Engineer: The target is the bacterial UPF0235 protein UR26_C0008G0009, or possibly one domain of it, and the binder is a nanobody.

Target sequence: MAVIFEVKVVPSSGCNKWVMDKSGKLKCYLKSAPERGLANYELISLIAKALKLTKMDVEIVSGQTSRNKKVKVLADIKLSDILEKLGVKDIDLGRQGNILG

Starting nanobody: EVQLVESGGGLVQPGGSLRLSCAASGYDISSFVVGWYRQAPGKGREFVAAISWLGRTNYADSVKGRFTISRDNSKNTVYLQMNSLRAEDTAVYYCAALPVAVSGPPYWGQGTQVTVSS

Where is the site?

Analyst: It spans target strand residues such as Glu6 and Met20, a helix carrying Leu79 and Leu83, and the mostly looped stretch from Val88 to the end. Numbering is sequential along each chain, not by an antibody scheme. All structures and outcomes here are computed predictions, not measurements.

Engineer: Each step is compared with the incumbent, the best nanobody so far. What happens with I51Y and R56V, in CDR2?

Analyst: Ile51 only grazes target Leu93, while Arg56 hydrogen-bonds to target Asp90 through its backbone and also to the backbone of target Ile91. The predicted effect is negative. Tyr51 finds no steady partner, and Val56 rests against target Leu93 without either bond. Losing those bonds may matter, but the replacements are not separated.

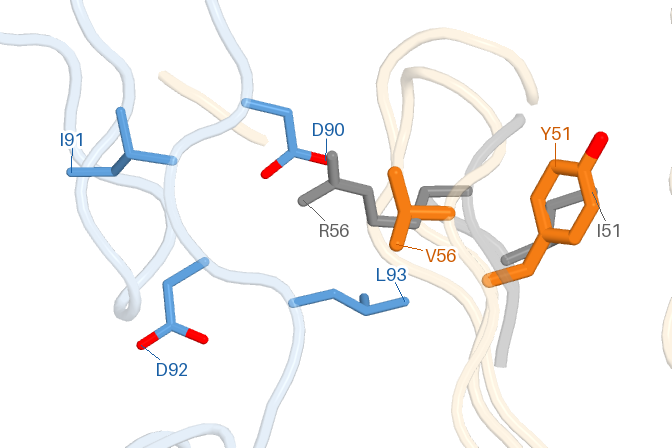
R56V and I51Y near target Asp90 to Leu93, with old side chains gray, new ones orange and target residues blue. In every panel, a dashed line is a polar contact in that particular model; the description keeps to bonds found in a majority of the models.

Engineer: What about S31Y in CDR1 with G55H in CDR2?

Analyst: Ser31 lies against target Leu79 and Ser80, and Gly55 brushes target Asp90. This variant is expected to be a weaker binder. Tyr31 keeps the same partners, His55 has no steady one, and binder Arg56 loses its backbone bond to Asp90. Perhaps glycine permits a loop shape that histidine disturbs.

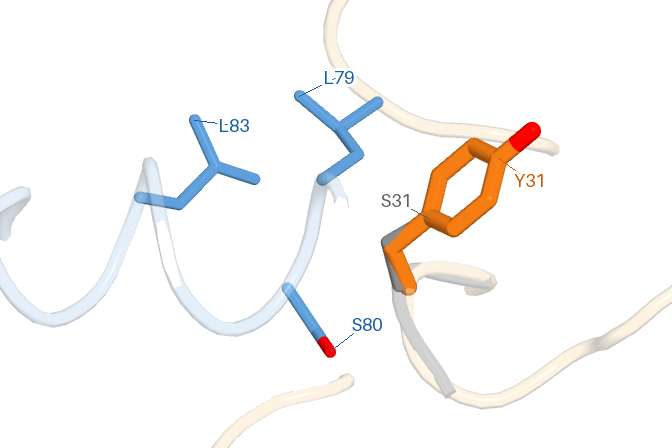
S31Y beside target Leu79, Ser80 and Leu83.

Engineer: And R56S alone?

Analyst: This replaces the arginine bonded to target Asp90 and Ile91. Predicted binding is about unchanged, so the incumbent stays. Ser56 only skims target Asp90 and Leu93, while binder Leu98 gains contact with target Leu100. The arginine's bonds therefore seem dispensable in this setting.

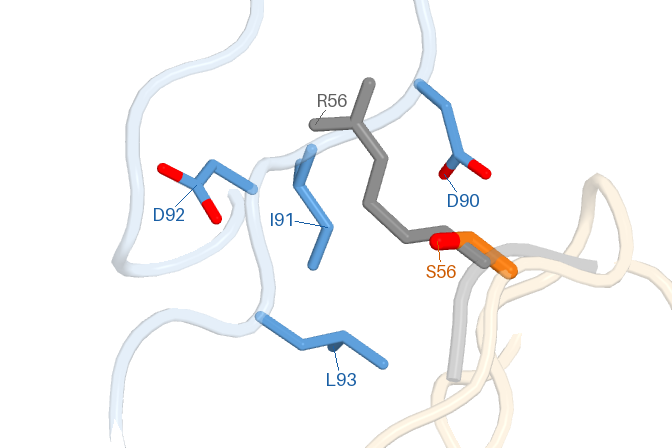
R56S beside target Asp90, Ile91, Asp92 and Leu93.

Engineer: How does R56Y fare with A101D, in CDR3?

Analyst: Besides Arg56 and its bonds, this involves Ala101, which sits against target Leu26 and pairs backbone to backbone with target Glu6 and Gly24. By the model, the design is far less likely to bind. It has no reliable placement, so new contacts cannot be read. Aspartate could be unwelcome between a hydrophobic leucine and an acidic glutamate.

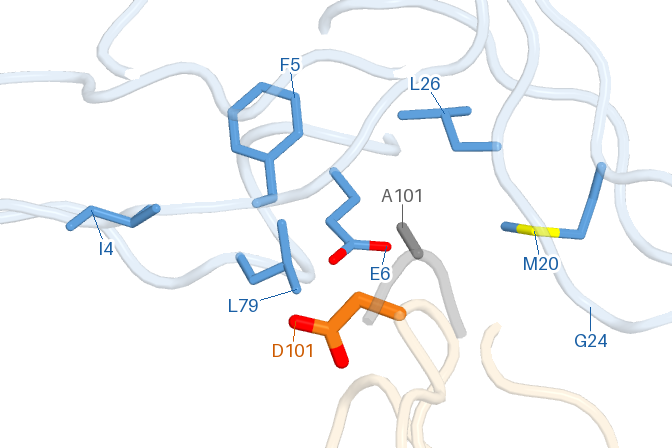
A101D among target residues including Glu6, Gly24 and Leu26.

Engineer: What do S52Y and T57Y do in CDR2?

Analyst: Ser52 hydrogen-bonds to target Asp90 and contacts target Leu93, which Thr57 touches lightly. The predicted effect is strongly negative, and no dependable complex emerges. Two large rings may simply crowd this target loop.

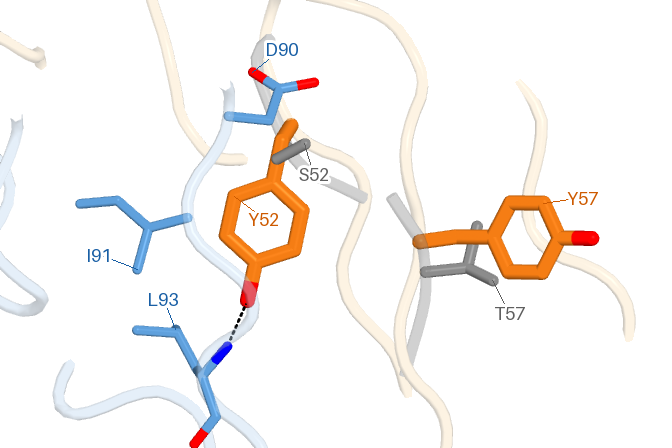
S52Y and T57Y near target Asp90, Ile91 and Leu93.

Engineer: And W53V, in the same loop?

Analyst: Trp53 reaches across target Met20, Leu83, Val88, Asp90 and Ile91. A much weaker binder is expected. Val53 contacts only target Ser80, which binder Ser30 and Ser31 no longer engage. Valine is hydrophobic too, but apparently too small to cover this largely nonpolar patch.

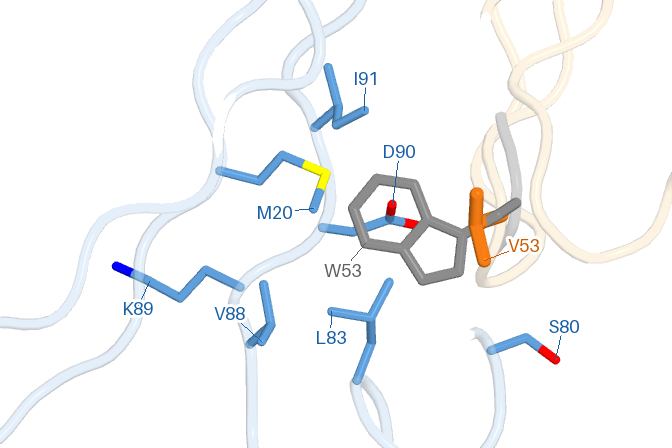
W53V with target Met20, Ser80, Leu83 and Val88 to Ile91.

Engineer: What does R56F do by itself?

Analyst: Again the old residue bonds to target Asp90 and Ile91. The model makes this design less likely to bind. Phe56 leans on Asp90 without hydrogen bonds. Since serine is tolerated, the trouble may be a nonpolar group beside an acidic loop, more than the absence of arginine.

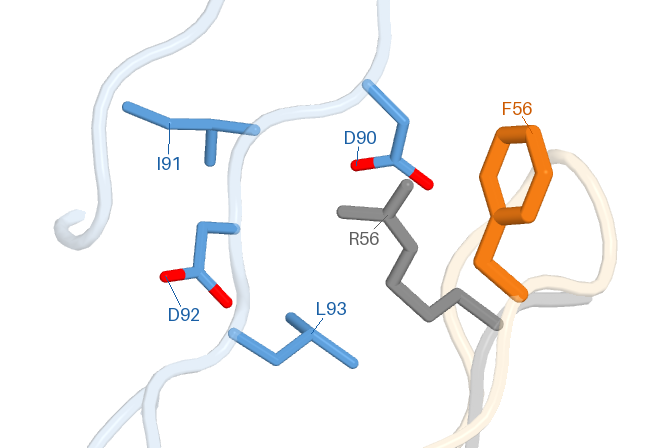
R56F beside target Asp90 to Leu93.

Engineer: How about S52D with S103M, in CDR3?

Analyst: Both serines hydrogen-bond to target acids, Ser52 to Asp90 and Ser103 to Glu6. The predicted effect is negative by a wide margin, leaving the nanobody's position uncertain. Aspartate may repel Asp90, and methionine lacks serine's hydroxyl; either could be responsible.

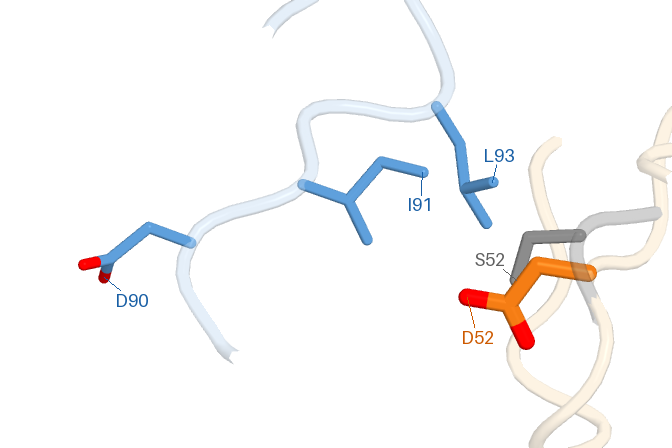
S52D near target Asp90, Ile91 and Leu93.

Engineer: And G35L, at the end of CDR1?

Analyst: Gly35 has only faint contact with target Ile99. The predicted effect is neutral, and the replacement is not kept. Leu35 reaches target Leu100, and binder Tyr37 and Phe47 pick up target Asn98. However, Tyr37 stops resting on Ile99 and binder Arg56 loses its bond to target Asp90, so gains and losses may cancel.

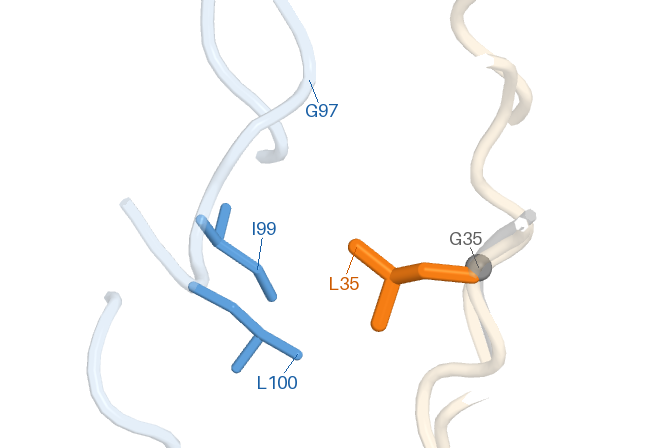
G35L near target Gly97, Ile99 and Leu100.

Engineer: What follows from S30L in CDR1 plus A101K?

Analyst: Ser30 hydrogen-bonds to target Ser80, and Ala101 holds the backbone pairing with target Glu6 and Gly24. Binding becomes far less likely, by the model, with no trustworthy arrangement to inspect. Leucine removes a hydroxyl, and lysine may be too long where the backbones meet.

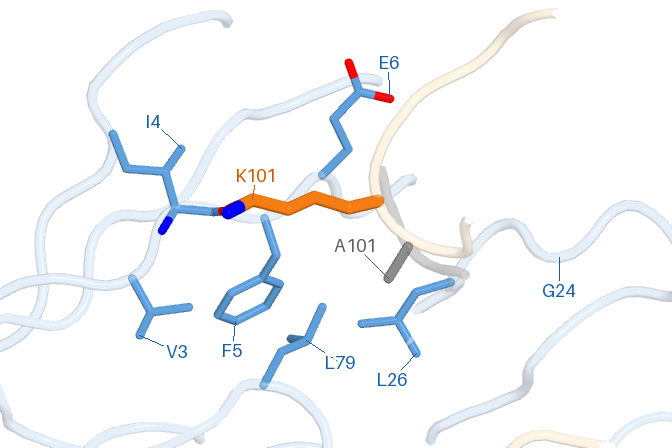
A101K among target residues including Glu6, Gly24 and Leu26.

Engineer: And A101L on its own?

Analyst: It alters only that backbone-paired alanine next to target Leu26. The result is expected to be a far weaker binder, and the model settles on no clear placement. Aspartate, lysine and leucine here all accompany large setbacks, suggesting a size limit, though only leucine is seen in isolation.

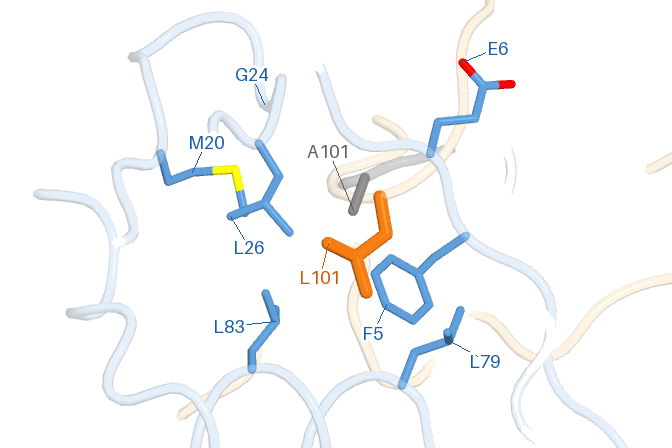
A101L with target residues including Glu6, Met20, Gly24 and Leu26.

Engineer: What about L98K, in CDR3?

Analyst: Leu98 rests on target Ile99. The predicted effect is positive, and this becomes the incumbent. Lys98 keeps that contact, plausibly through its hydrocarbon stem. Elsewhere, binder Val33 gains target Leu93 and Leu100, and binder Asp61 forms a salt bridge with target Arg95, although some contacts go, including binder Val100 with target Gly24. The local contact does not explain the gain; the interface may settle differently.

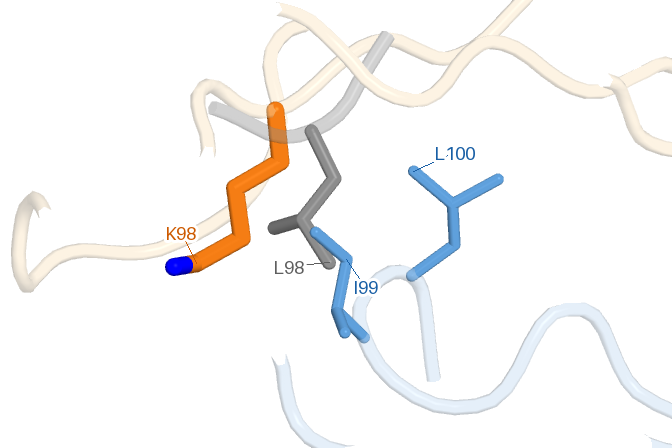
L98K beside target Ile99 and Leu100.

Engineer: On that background, what do V33I in CDR1 and P99E in CDR3 do?

Analyst: Val33 contacts target Leu93, Ile99 and Leu100, while Pro99 hardly reaches target Ile99. The pair is expected to give a stronger binder, and both are carried forward. Ile33 retains Leu93 and Ile99, and Glu99 now lies against target Leu79. That reach to the helix, or release of proline's backbone constraint, may help, but neither replacement can take sole credit.

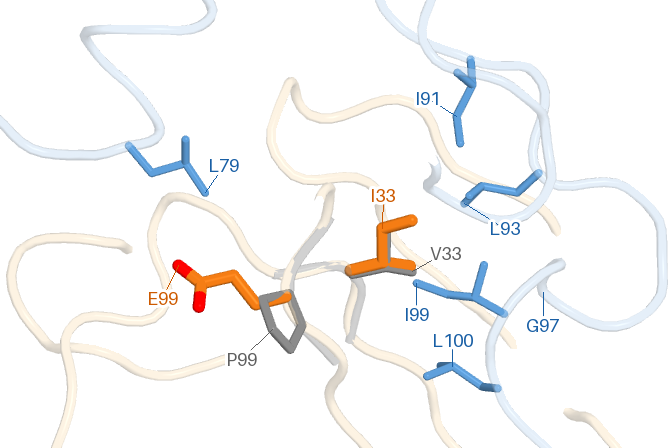
V33I and P99E with target residues including Leu79, Leu93, Ile99 and Leu100.

Engineer: And S52D combined with V100I, in CDR3?

Analyst: Ser52 still engages target Asp90 and Leu93, and Val100 touches target Met20. The predicted effect is sharply negative, with no reliable binding geometry. Both designs containing Asp52 fare badly, which fits repulsion from Asp90, although each carries a second replacement.

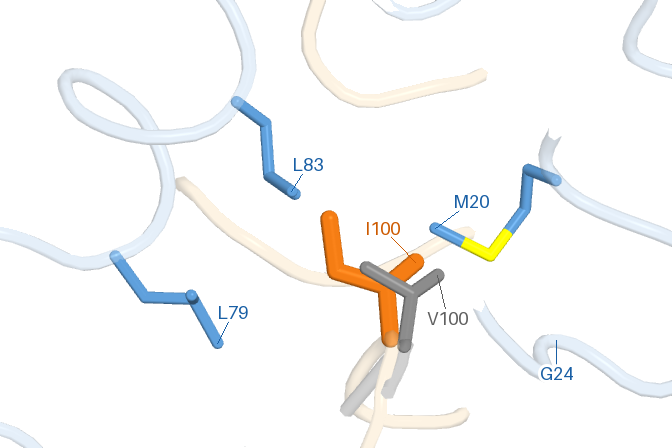
V100I near target Met20, Gly24, Leu79 and Leu83.

Engineer: What about V34F in CDR1 with S52T?

Analyst: Val34 has no lasting target contact, and Ser52 has its bond to target Asp90 and contact with Leu93. By the model, this design is more likely to bind, and it becomes the incumbent. Phe34 just brushes target Leu100. Thr52 keeps the bond and fits against target Asp90, Ile91 and Leu93. Target Asp92 gains a salt bridge with binder Arg56 and a hydrogen bond with binder Asn58. Threonine plausibly fills space with its methyl while preserving the hydroxyl, though Phe34 may contribute indirectly.

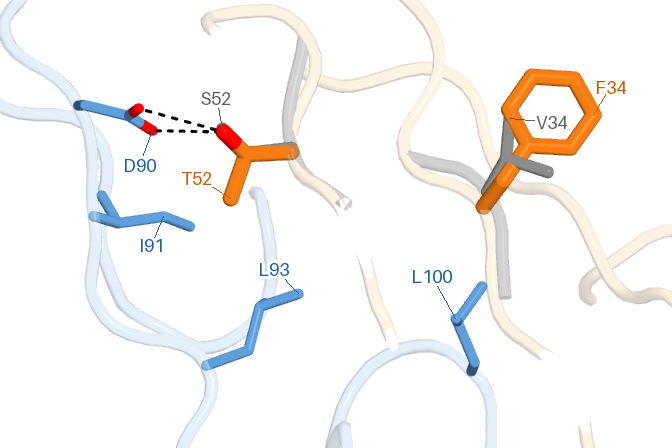
S52T and V34F with target Asp90, Ile91, Leu93 and Leu100.

Engineer: How do T52S and L54R fare in CDR2?

Analyst: Thr52 has the contacts just described, and Leu54 lies against target Asp90. A weaker binder is expected. Ser52 keeps only the hydrogen bond, while Arg54 touches Asp90 and bonds to the backbone of target Val88. Losing threonine's snug fit may outweigh that new bond, but arginine could carry its own cost.

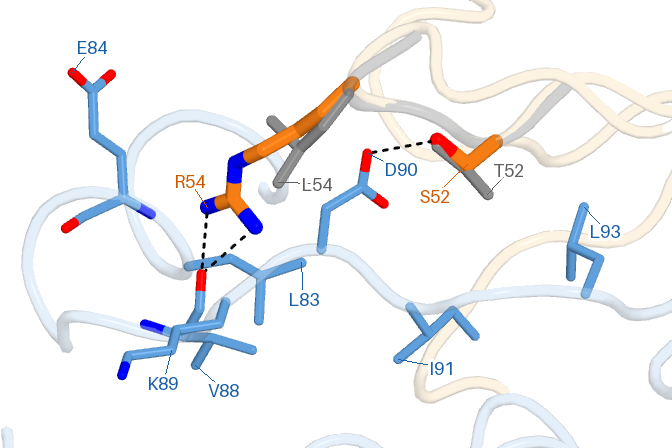
T52S and L54R near target residues including Val88, Asp90, Ile91 and Leu93.

Engineer: And W53F with R56K?

Analyst: Trp53 covers target Met20, Leu83, Val88 and Ile91; Arg56 bonds to target Asp90 and pairs with Asp92. The predicted effect is negative. Lys56 preserves the backbone bond and salt bridge, but Phe53 reaches only Met20 and Leu83. The smaller ring is a likely cause, consistent with W53V, though it is not isolated here.

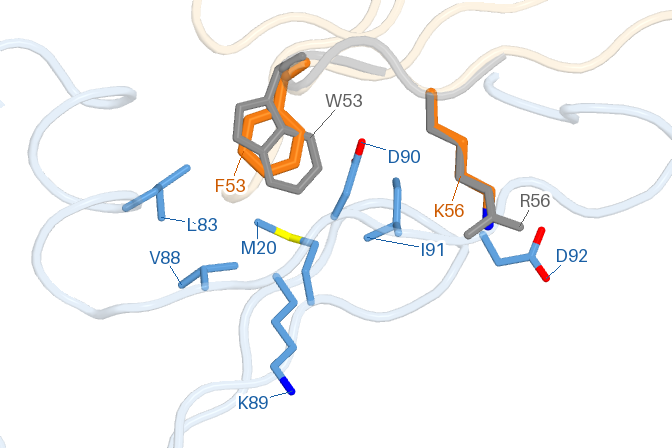
W53F and R56K with target Met20, Leu83 and Val88 to Asp92.

Engineer: Which design is best overall?

Analyst: The incumbent carrying V33I, V34F, S52T, L98K and P99E, which is expected to be a much stronger binder than the start and has a confidently modelled interface.

Final nanobody: EVQLVESGGGLVQPGGSLRLSCAASGYDISSFIFGWYRQAPGKGREFVAAITWLGRTNYADSVKGRFTISRDNSKNTVYLQMNSLRAEDTAVYYCAAKEVAVSGPPYWGQGTQVTVSS

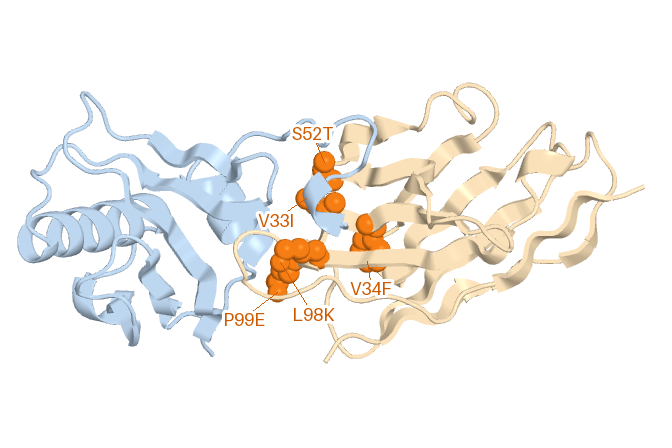
The whole final complex, with the target pale blue, the binder pale orange and side chains that differ from the start as orange spheres.

Engineer: So what does this target want from a binder?

Analyst: The predictions favor a broad aromatic, tryptophan, at binder position 53, over target Met20, Leu83, Val88 and Ile91. Beside target Asp90 they favor a small hydroxyl-bearing residue at 52, threonine in the best design, with binder Arg56 and Asn58 meeting target Asp92. In CDR3 they favor a small Ala101 for backbone pairing, with Ser103 bonding to target Glu6, and lysine over leucine at 98. Binder Ile33 covers target Leu93, Ile99 and Leu100, and binder Glu99 reaches target Leu79, though these two are supported only as a pair.

They disfavor shrinking position 53, enlarging 101 and placing hydrophobic residues at 56. On the evidence of paired replacements, acidic or bulky side chains at 52 are also best avoided.